Interviewer: The target is a winged helix-turn-helix transcriptional regulator from Escherichia: MNTELNFDDETGVLMFGKKSTRLSPKEAALFSSLMHKQQSDSILPRNELAQSVWGERWEVISNNNIQQLILQLRRKIDAVGGPVIIENIYKRGYKMTIHAQGAGNAIRRNLITRFVSLILNFI

The starting 65-residue minibinder is: MPSLEELMAEVRRLDRDPRPDREEVLSLMIRFSAHIIENEDPDFAAIEYAHDILQGIAEKVEANQ

Folding the sequences together gives this model.
């Protein structure tokens, strides 16, 4: 039996296997926007992200606000063990990838690769 | 070995620095990489957050060159 990541946008409940958590309204809006883009393997652009979460005030939202919300969402997904990577595509936005395996190894490998790339581009 | 808490404090310090030192930034990137490799169950959410901030710090260093 396959374990799937499920999200109820009416209640804000995120589930994976036997674990569940409730997303805040902002976390739910972010997750919904990321999920919509994920369906076409697309990046969620920064401005679109800010508009979907903060509405009319999107232009005054700092990168720190977005980074904090992304951190909060990542923690909620980790709490249910969801096999999800949310990657910051520098100066473009965020991209969510959902893996069939619930594995910290996939997240670890992705993160090591990203740090190595950061170092190589910075030398 | 520095703890993740200590590494995060360095990230926040460099993020506030208008002219972060290139060698300090590079050293910190390497130490996060070592932390990921050496720990069996690292706090991936915190490390991803640090990575995103370090991208911005690196860009600030390059812009200052």
């Amino acid at each position: 039996m396959n374990t799937e990541l499920n999200f109820d946008d009416e209640t804000g409940v995120l589930m994976f296997g036997k674990k569940s958590t409730r997303l805040s309204p902002k976390e739910a809006a972010l997750f919904s926007s990321l999920m919509h883009k994920q369906q076409s393997d697309s990046i969620l652009p920064r401005n679109e992200l800010a508009q979907s979460v903060w509405g009319e005030r999107w232009e005054v939202i700092s990168n720190n606000n977005i980074q904090q919300l992304i951190l909060q969402l990542r923690r909620k997904i980790d709490a249910v063990g969801g096999p999800v990577i949310i990657e910051n595509i520098y100066k473009r936005g965020y991209k969510m990838t959902i893996h069939a395996q619930g594995a910290g190894n996939a997240i670890r490998r992705n993160l090591i690769t990203r740090f190595v790339s950061l170092i190589l581009n910075f030398i | 070995m520095p703890s993740l808490e200590e590494l995060m404090a360095e990230v926040r310090r460099l993020d506030r620095d208008p002219r972060p030192d290139r060698e300090e930034v590079l050293s910190l990137m390497i130490r996060f990489s070592a932390h990921i490799i050496e720990n069996e169950d690292p706090d991936f959410a915190a490390i991803e957050y640090a990575h995103d901030i370090l991208q911005g710090i690196a860009e600030k260093v390059e812009a200052n060159q």

Where do they meet?

Designer: The binder's second and third helices cover a largely hydrophobic target helix, I107 to F122, and reach the target's R74, N88 and Y90. All structures and outcomes here are model predictions, plausible but untested by experiment.

Interviewer: We begin with F32V and D52Q. Binder F32 rests on target F115, and D52 pairs with target R74 and R114. Do the substitutions favour binding?

Designer: The prediction disfavours them, so the parent, our best design so far, stays. V32 still meets F115, and Q52 hydrogen-bonds to target Y94, but both salt bridges go. Lost charge or lost bulk could be responsible.

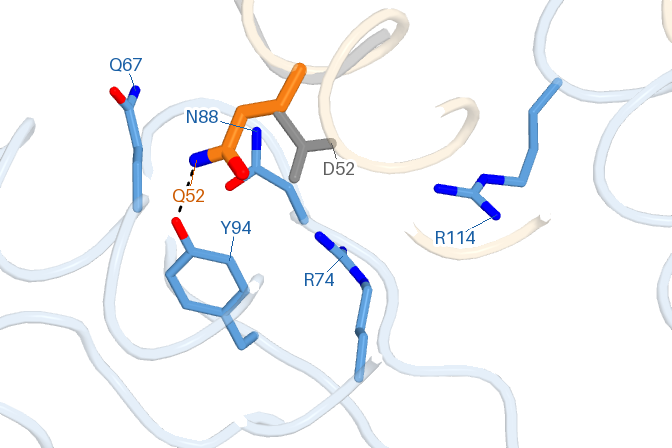
D52Q near target R74, Y94 and R114, with the old side chain gray, the new orange and target residues blue. Here and below, any dashes link polar atoms that lie close in one sampled model; the text goes by what most predictions agree on, which may be fewer bonds.

Interviewer: E48 lies against target R74 and L111, forming salt bridges with R74 and R114. What's the verdict on E48Y?

Designer: Much stronger predicted binding, making this the parent. Tyrosine keeps the packing and hydrogen-bonds to target N110. A ring with a polar tip apparently suits this spot better than a charge.

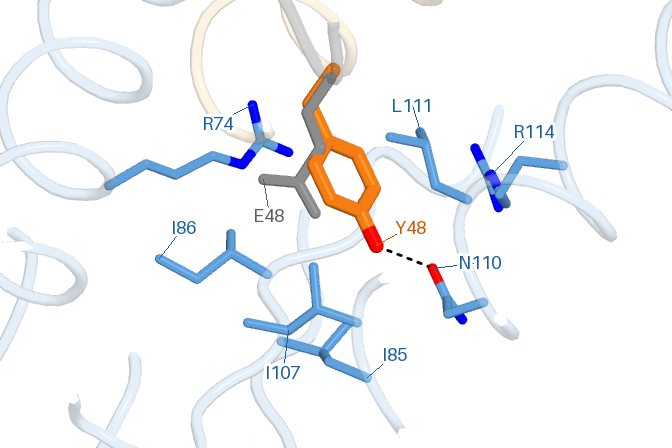
E48Y among target R74, N110, L111 and R114.

Interviewer: Do I36R and A46W improve affinity? I36 contacts target R108, L111, I112 and F115, while A46 grazes target L71 and R75.

Designer: No, predicted affinity drops. R36 finds no stable partner, and W46 stays marginal. Putting charge on a hydrophobic patch is the likelier cause, though neither substitution appears alone.

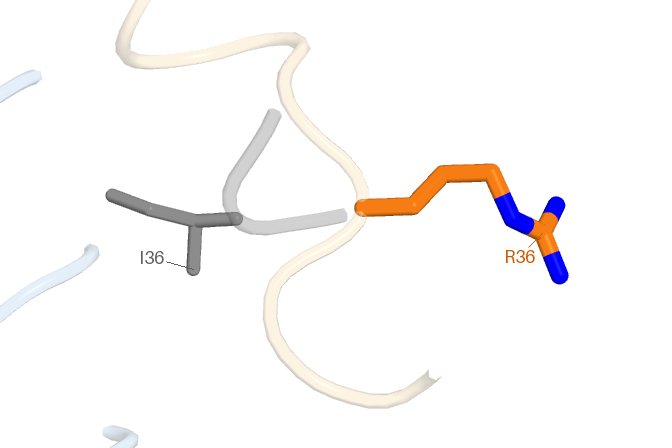
I36R, with the old binder laid onto the new pose and no target residue close enough to draw.

Interviewer: R22 leans on target F122 and hydrogen-bonds to its backbone, while E62 just brushes it. Is R22Y with E62K an improvement?

Designer: It's predicted to be on par, so the parent stays. Y22 keeps only the packing, while K62 bonds to the backbone of target N121, perhaps an even trade.

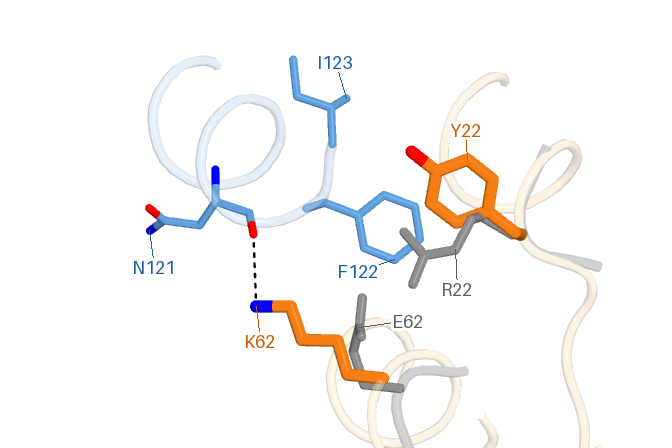
R22Y and E62K near target N121 and F122.

Interviewer: D43 pairs with target R75, and F44 touches target I107, R108 and L111. Do D43Q and F44Y enhance affinity?

Designer: No, computed affinity is comparable, and neither is kept. Y44 has the same neighbours and Q43 has no lasting contact, suggesting that salt bridge is dispensable.

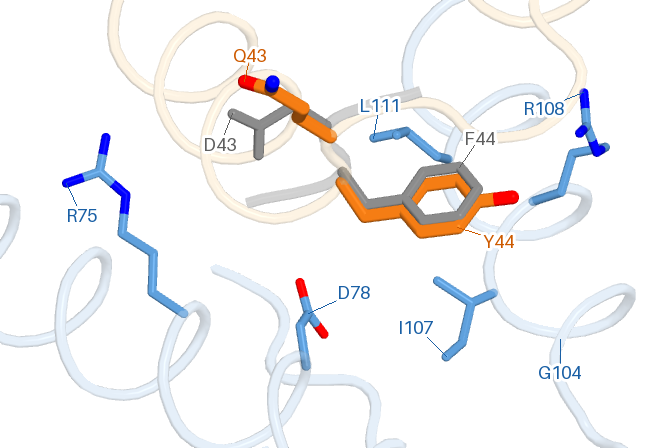
D43Q and F44Y near target R75, I107, R108 and L111.

Interviewer: Do S33L and A45V help or harm? S33 scarcely reaches target F115 and I119, and A45 sits against target R74 and R75.

Designer: They help predicted binding, and both carry forward. L33 nestles against target I112, F115 and V116, while V45 adds target D78. Both plausibly fill spare room, so they share the credit.

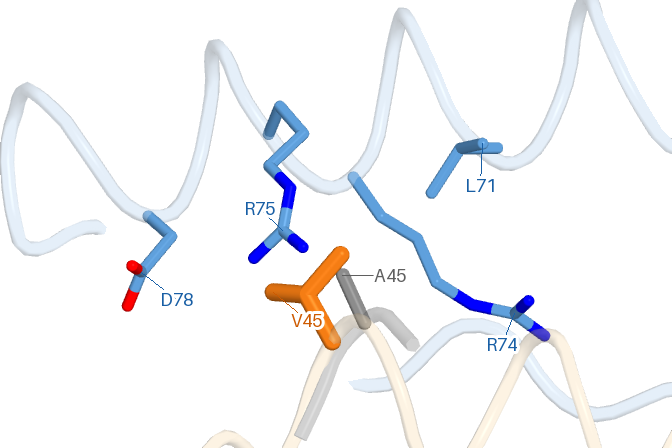
A45V beside target R74, R75 and D78.

Interviewer: Y48 contacts target R74, L111 and N110. Does Y48L favour binding?

Designer: The model strongly disfavours it. Leucine still touches R74 and L111 but cannot hydrogen-bond to N110. Hydrophobicity alone seems insufficient, with the ring, the hydroxyl or both mattering.

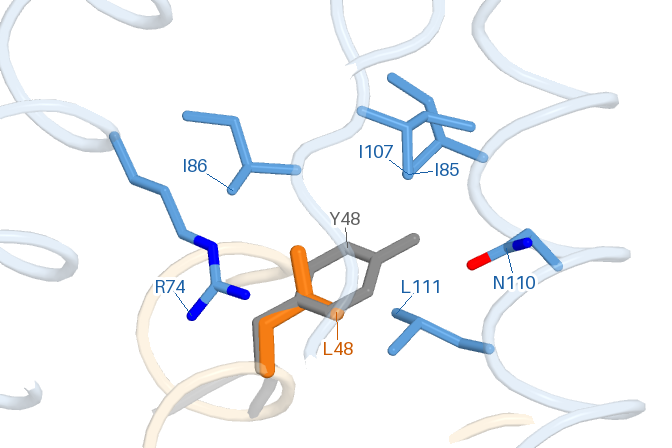
Y48L among target R74, N110 and L111.

Interviewer: F44 lies on target I107, R108 and L111, and H51 on target R114, F115 and L118. What's the verdict on F44K with H51N?

Designer: Stronger predicted binding, giving a new parent. K44 keeps I107 and forms a salt bridge with target D78, while N51 touches only F115. The charge pair may help, or the smaller residue may let the helix settle.

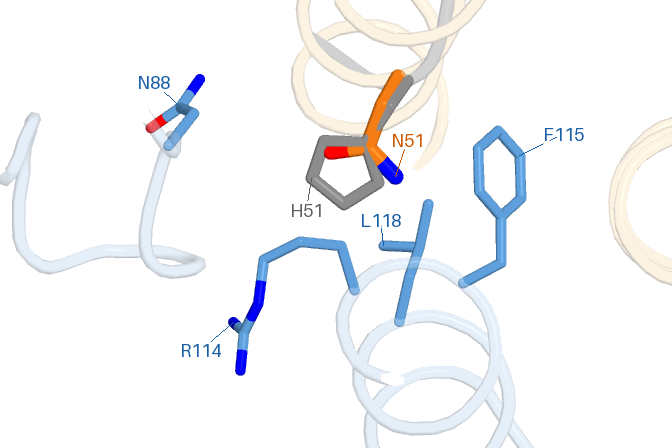
H51N near target R114, F115 and L118.

Interviewer: Do Y48E and Q55R improve affinity? Y48 now also reaches target I85. Q55 hydrogen-bonds to target N88 and touches target Y90 and L118.

Designer: No, predicted affinity falls sharply. E48 regains its salt bridges but loses target I85, N110 and L111, and R55 loses N88. Both may contribute, though the earlier rounds suggest losing tyrosine is costly by itself.

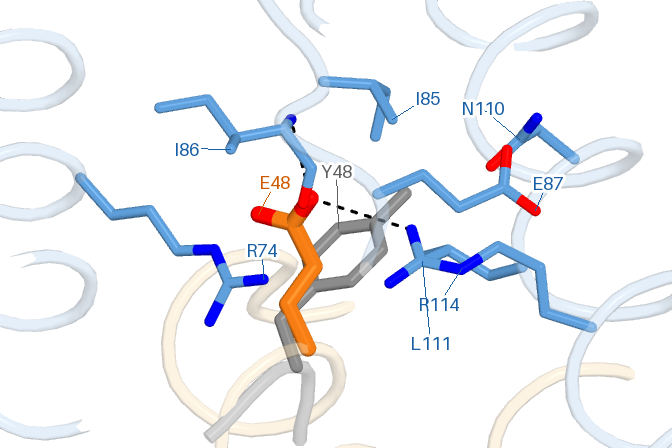
Y48E among target R74, I85, N110, L111 and R114.

Interviewer: F32 rests on target F115, and D52 now engages target Q67, R74 and Y94. Is F32L with D52Q an improvement?

Designer: It's a large step backward in the prediction. L32 still touches F115, but Q52 loses the R74 salt bridge and the backbone hydrogen bond to Q67. As in round one, losing the acid can't be separated from losing the ring.

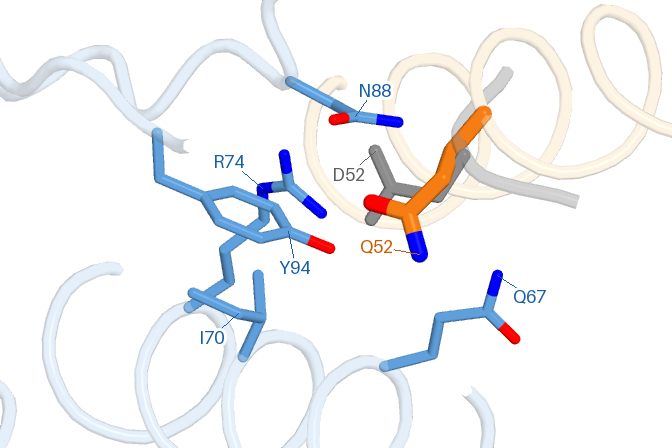
D52Q near target Q67, R74, N88 and Y94.

Interviewer: V25 touches target F122, and Q55 hydrogen-bonds to target N88. Do V25M and Q55I enhance affinity?

Designer: Predicted affinity is comparable, so the parent stands. M25 stays on F122, while I55 packs against target N88, Y90 and L118 without hydrogen bonds. Binder D52 now bonds to N88, possibly compensating.

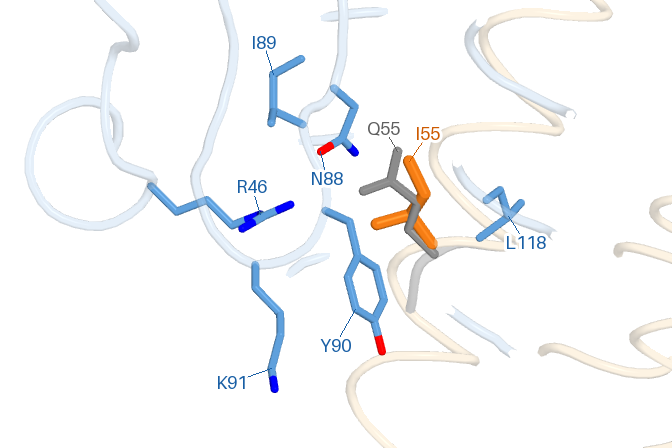
Q55I beside target N88, Y90 and L118.

Interviewer: N51 touches target F115, and E62 now bonds to target Y90 and K91. Do N51F and E62R help or harm?

Designer: They harm modelled binding. F51 adds target R114 and L118, but binder D52 and Q55 each lose a hydrogen bond, and R62 puts positive charge beside K91. Crowding or repulsion could explain it.

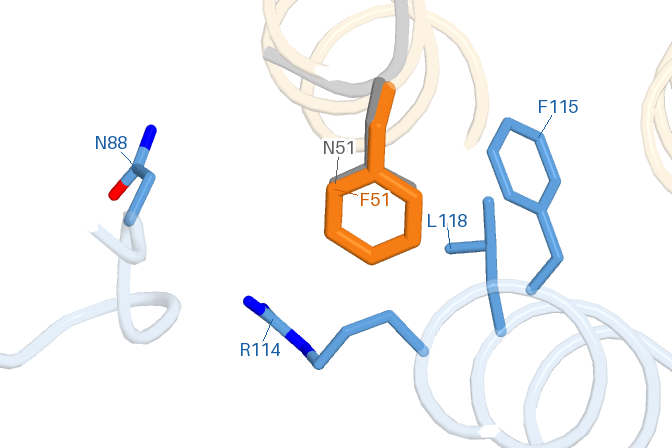
N51F near target R114, F115 and L118.

Interviewer: E59 lies against target Y90. Does E59D favour binding or disfavour it?

Designer: Neither, the model suggests, and it isn't kept. D59 gains a hydrogen bond to Y90 and a salt bridge to target K91, but binder E62 loses its bond to Y90, perhaps cancelling the gain.

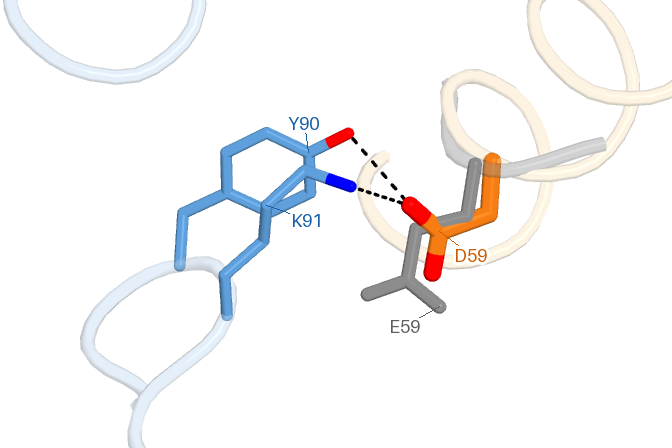
E59D beside target Y90 and K91.

Interviewer: I36 covers target L111, I112 and F115, its backbone bonded to target R108. What's the verdict on I36L?

Designer: No real change in predicted binding, so isoleucine stays. Leucine keeps all those contacts, which arginine lost, suggesting that hydrophobic character matters more than branching.

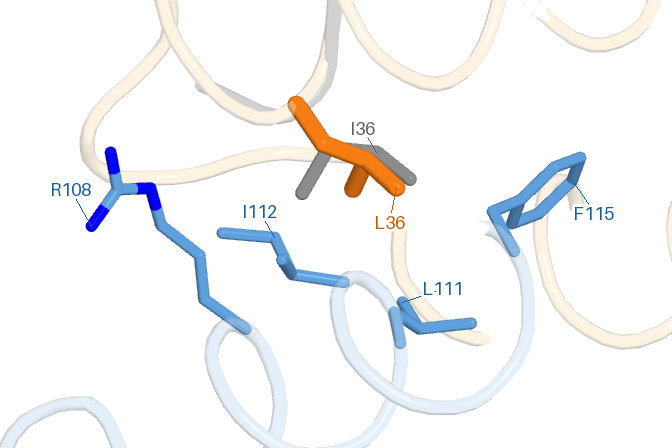
I36L against target R108, L111, I112 and F115.

Interviewer: I53 only skims target Q67. Does I53M improve affinity?

Designer: No, predicted affinity is steady, and the parent remains. Methionine is equally peripheral, probably too far out to matter.

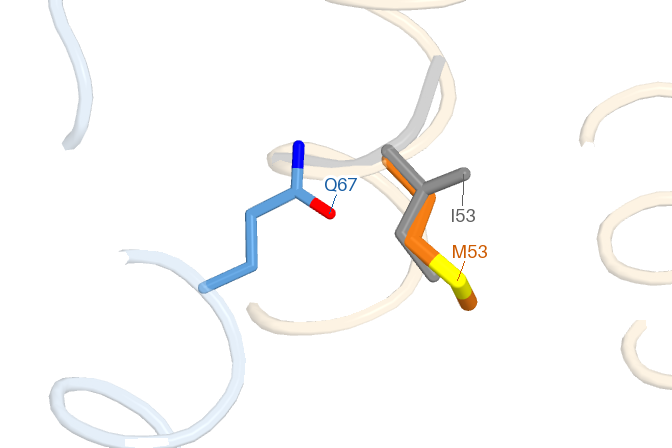
I53M near target Q67.

Interviewer: M29 contacts target L118, I119 and F122. Is M29Q an improvement?

Designer: It's computed to be on par and isn't adopted. Glutamine reaches the same residues, so similar length may suffice despite its polarity.

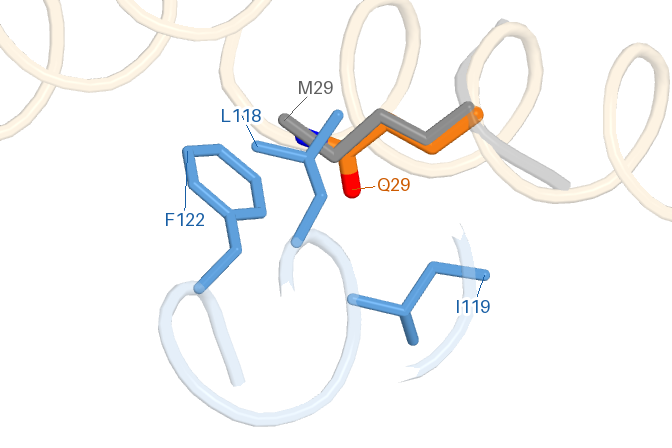
M29Q against target L118, I119 and F122.

Interviewer: E62 hydrogen-bonds to target Y90 and pairs with target K91. Does E62D enhance affinity?

Designer: Predicted affinity is comparable, so E62 stays. The shorter acid hardly reaches either partner, suggesting those bonds contribute little.

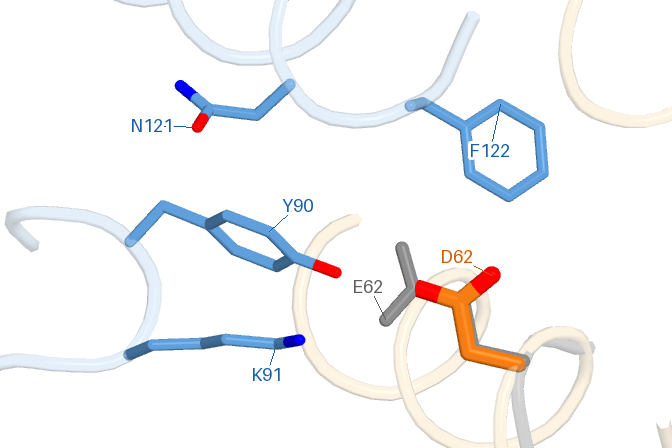
E62D near target Y90 and K91.

Interviewer: Which design comes out best?

Designer: The round-eight parent, carrying S33L, F44K, A45V, E48Y and H51N. It has a confidently modelled interface and is predicted to bind far better than the start: MPSLEELMAEVRRLDRDPRPDREEVLSLMIRFLAHIIENEDPDKVAIYYANDILQGIAEKVEANQ

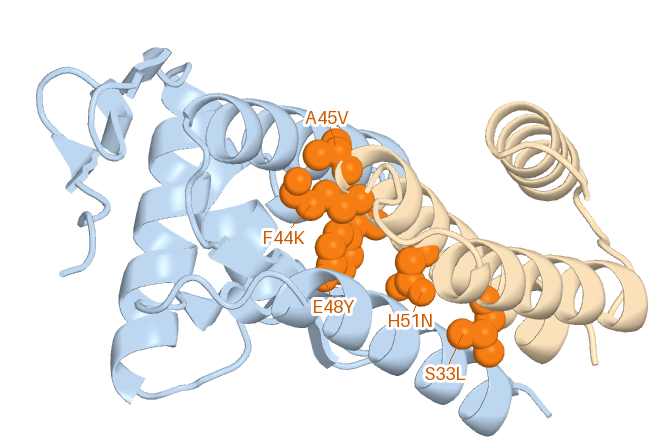
The final complex, target pale blue and binder pale orange, with side chains differing from the start as orange spheres.

Interviewer: What does this target want from a binder?

Designer: Most clearly, the predictions favour tyrosine at binder position 48, lying against target R74 and L111 and bonding to N110. They favour hydrophobic cover for target I112 and F115, supplied by binder F32, L33 and isoleucine or leucine at 36. They also support an acid at 52 facing target R74, lysine at 44 facing target D78, valine at 45 and asparagine at 51, although that evidence comes from paired substitutions. Binder positions 29, 53 and 59 tolerate the swaps tried.

The predictions argue against leucine or glutamate at 48. Less certainly, they discourage arginine at 36, shrinking 32 while neutralising 52, and phenylalanine at 51 combined with arginine at 62.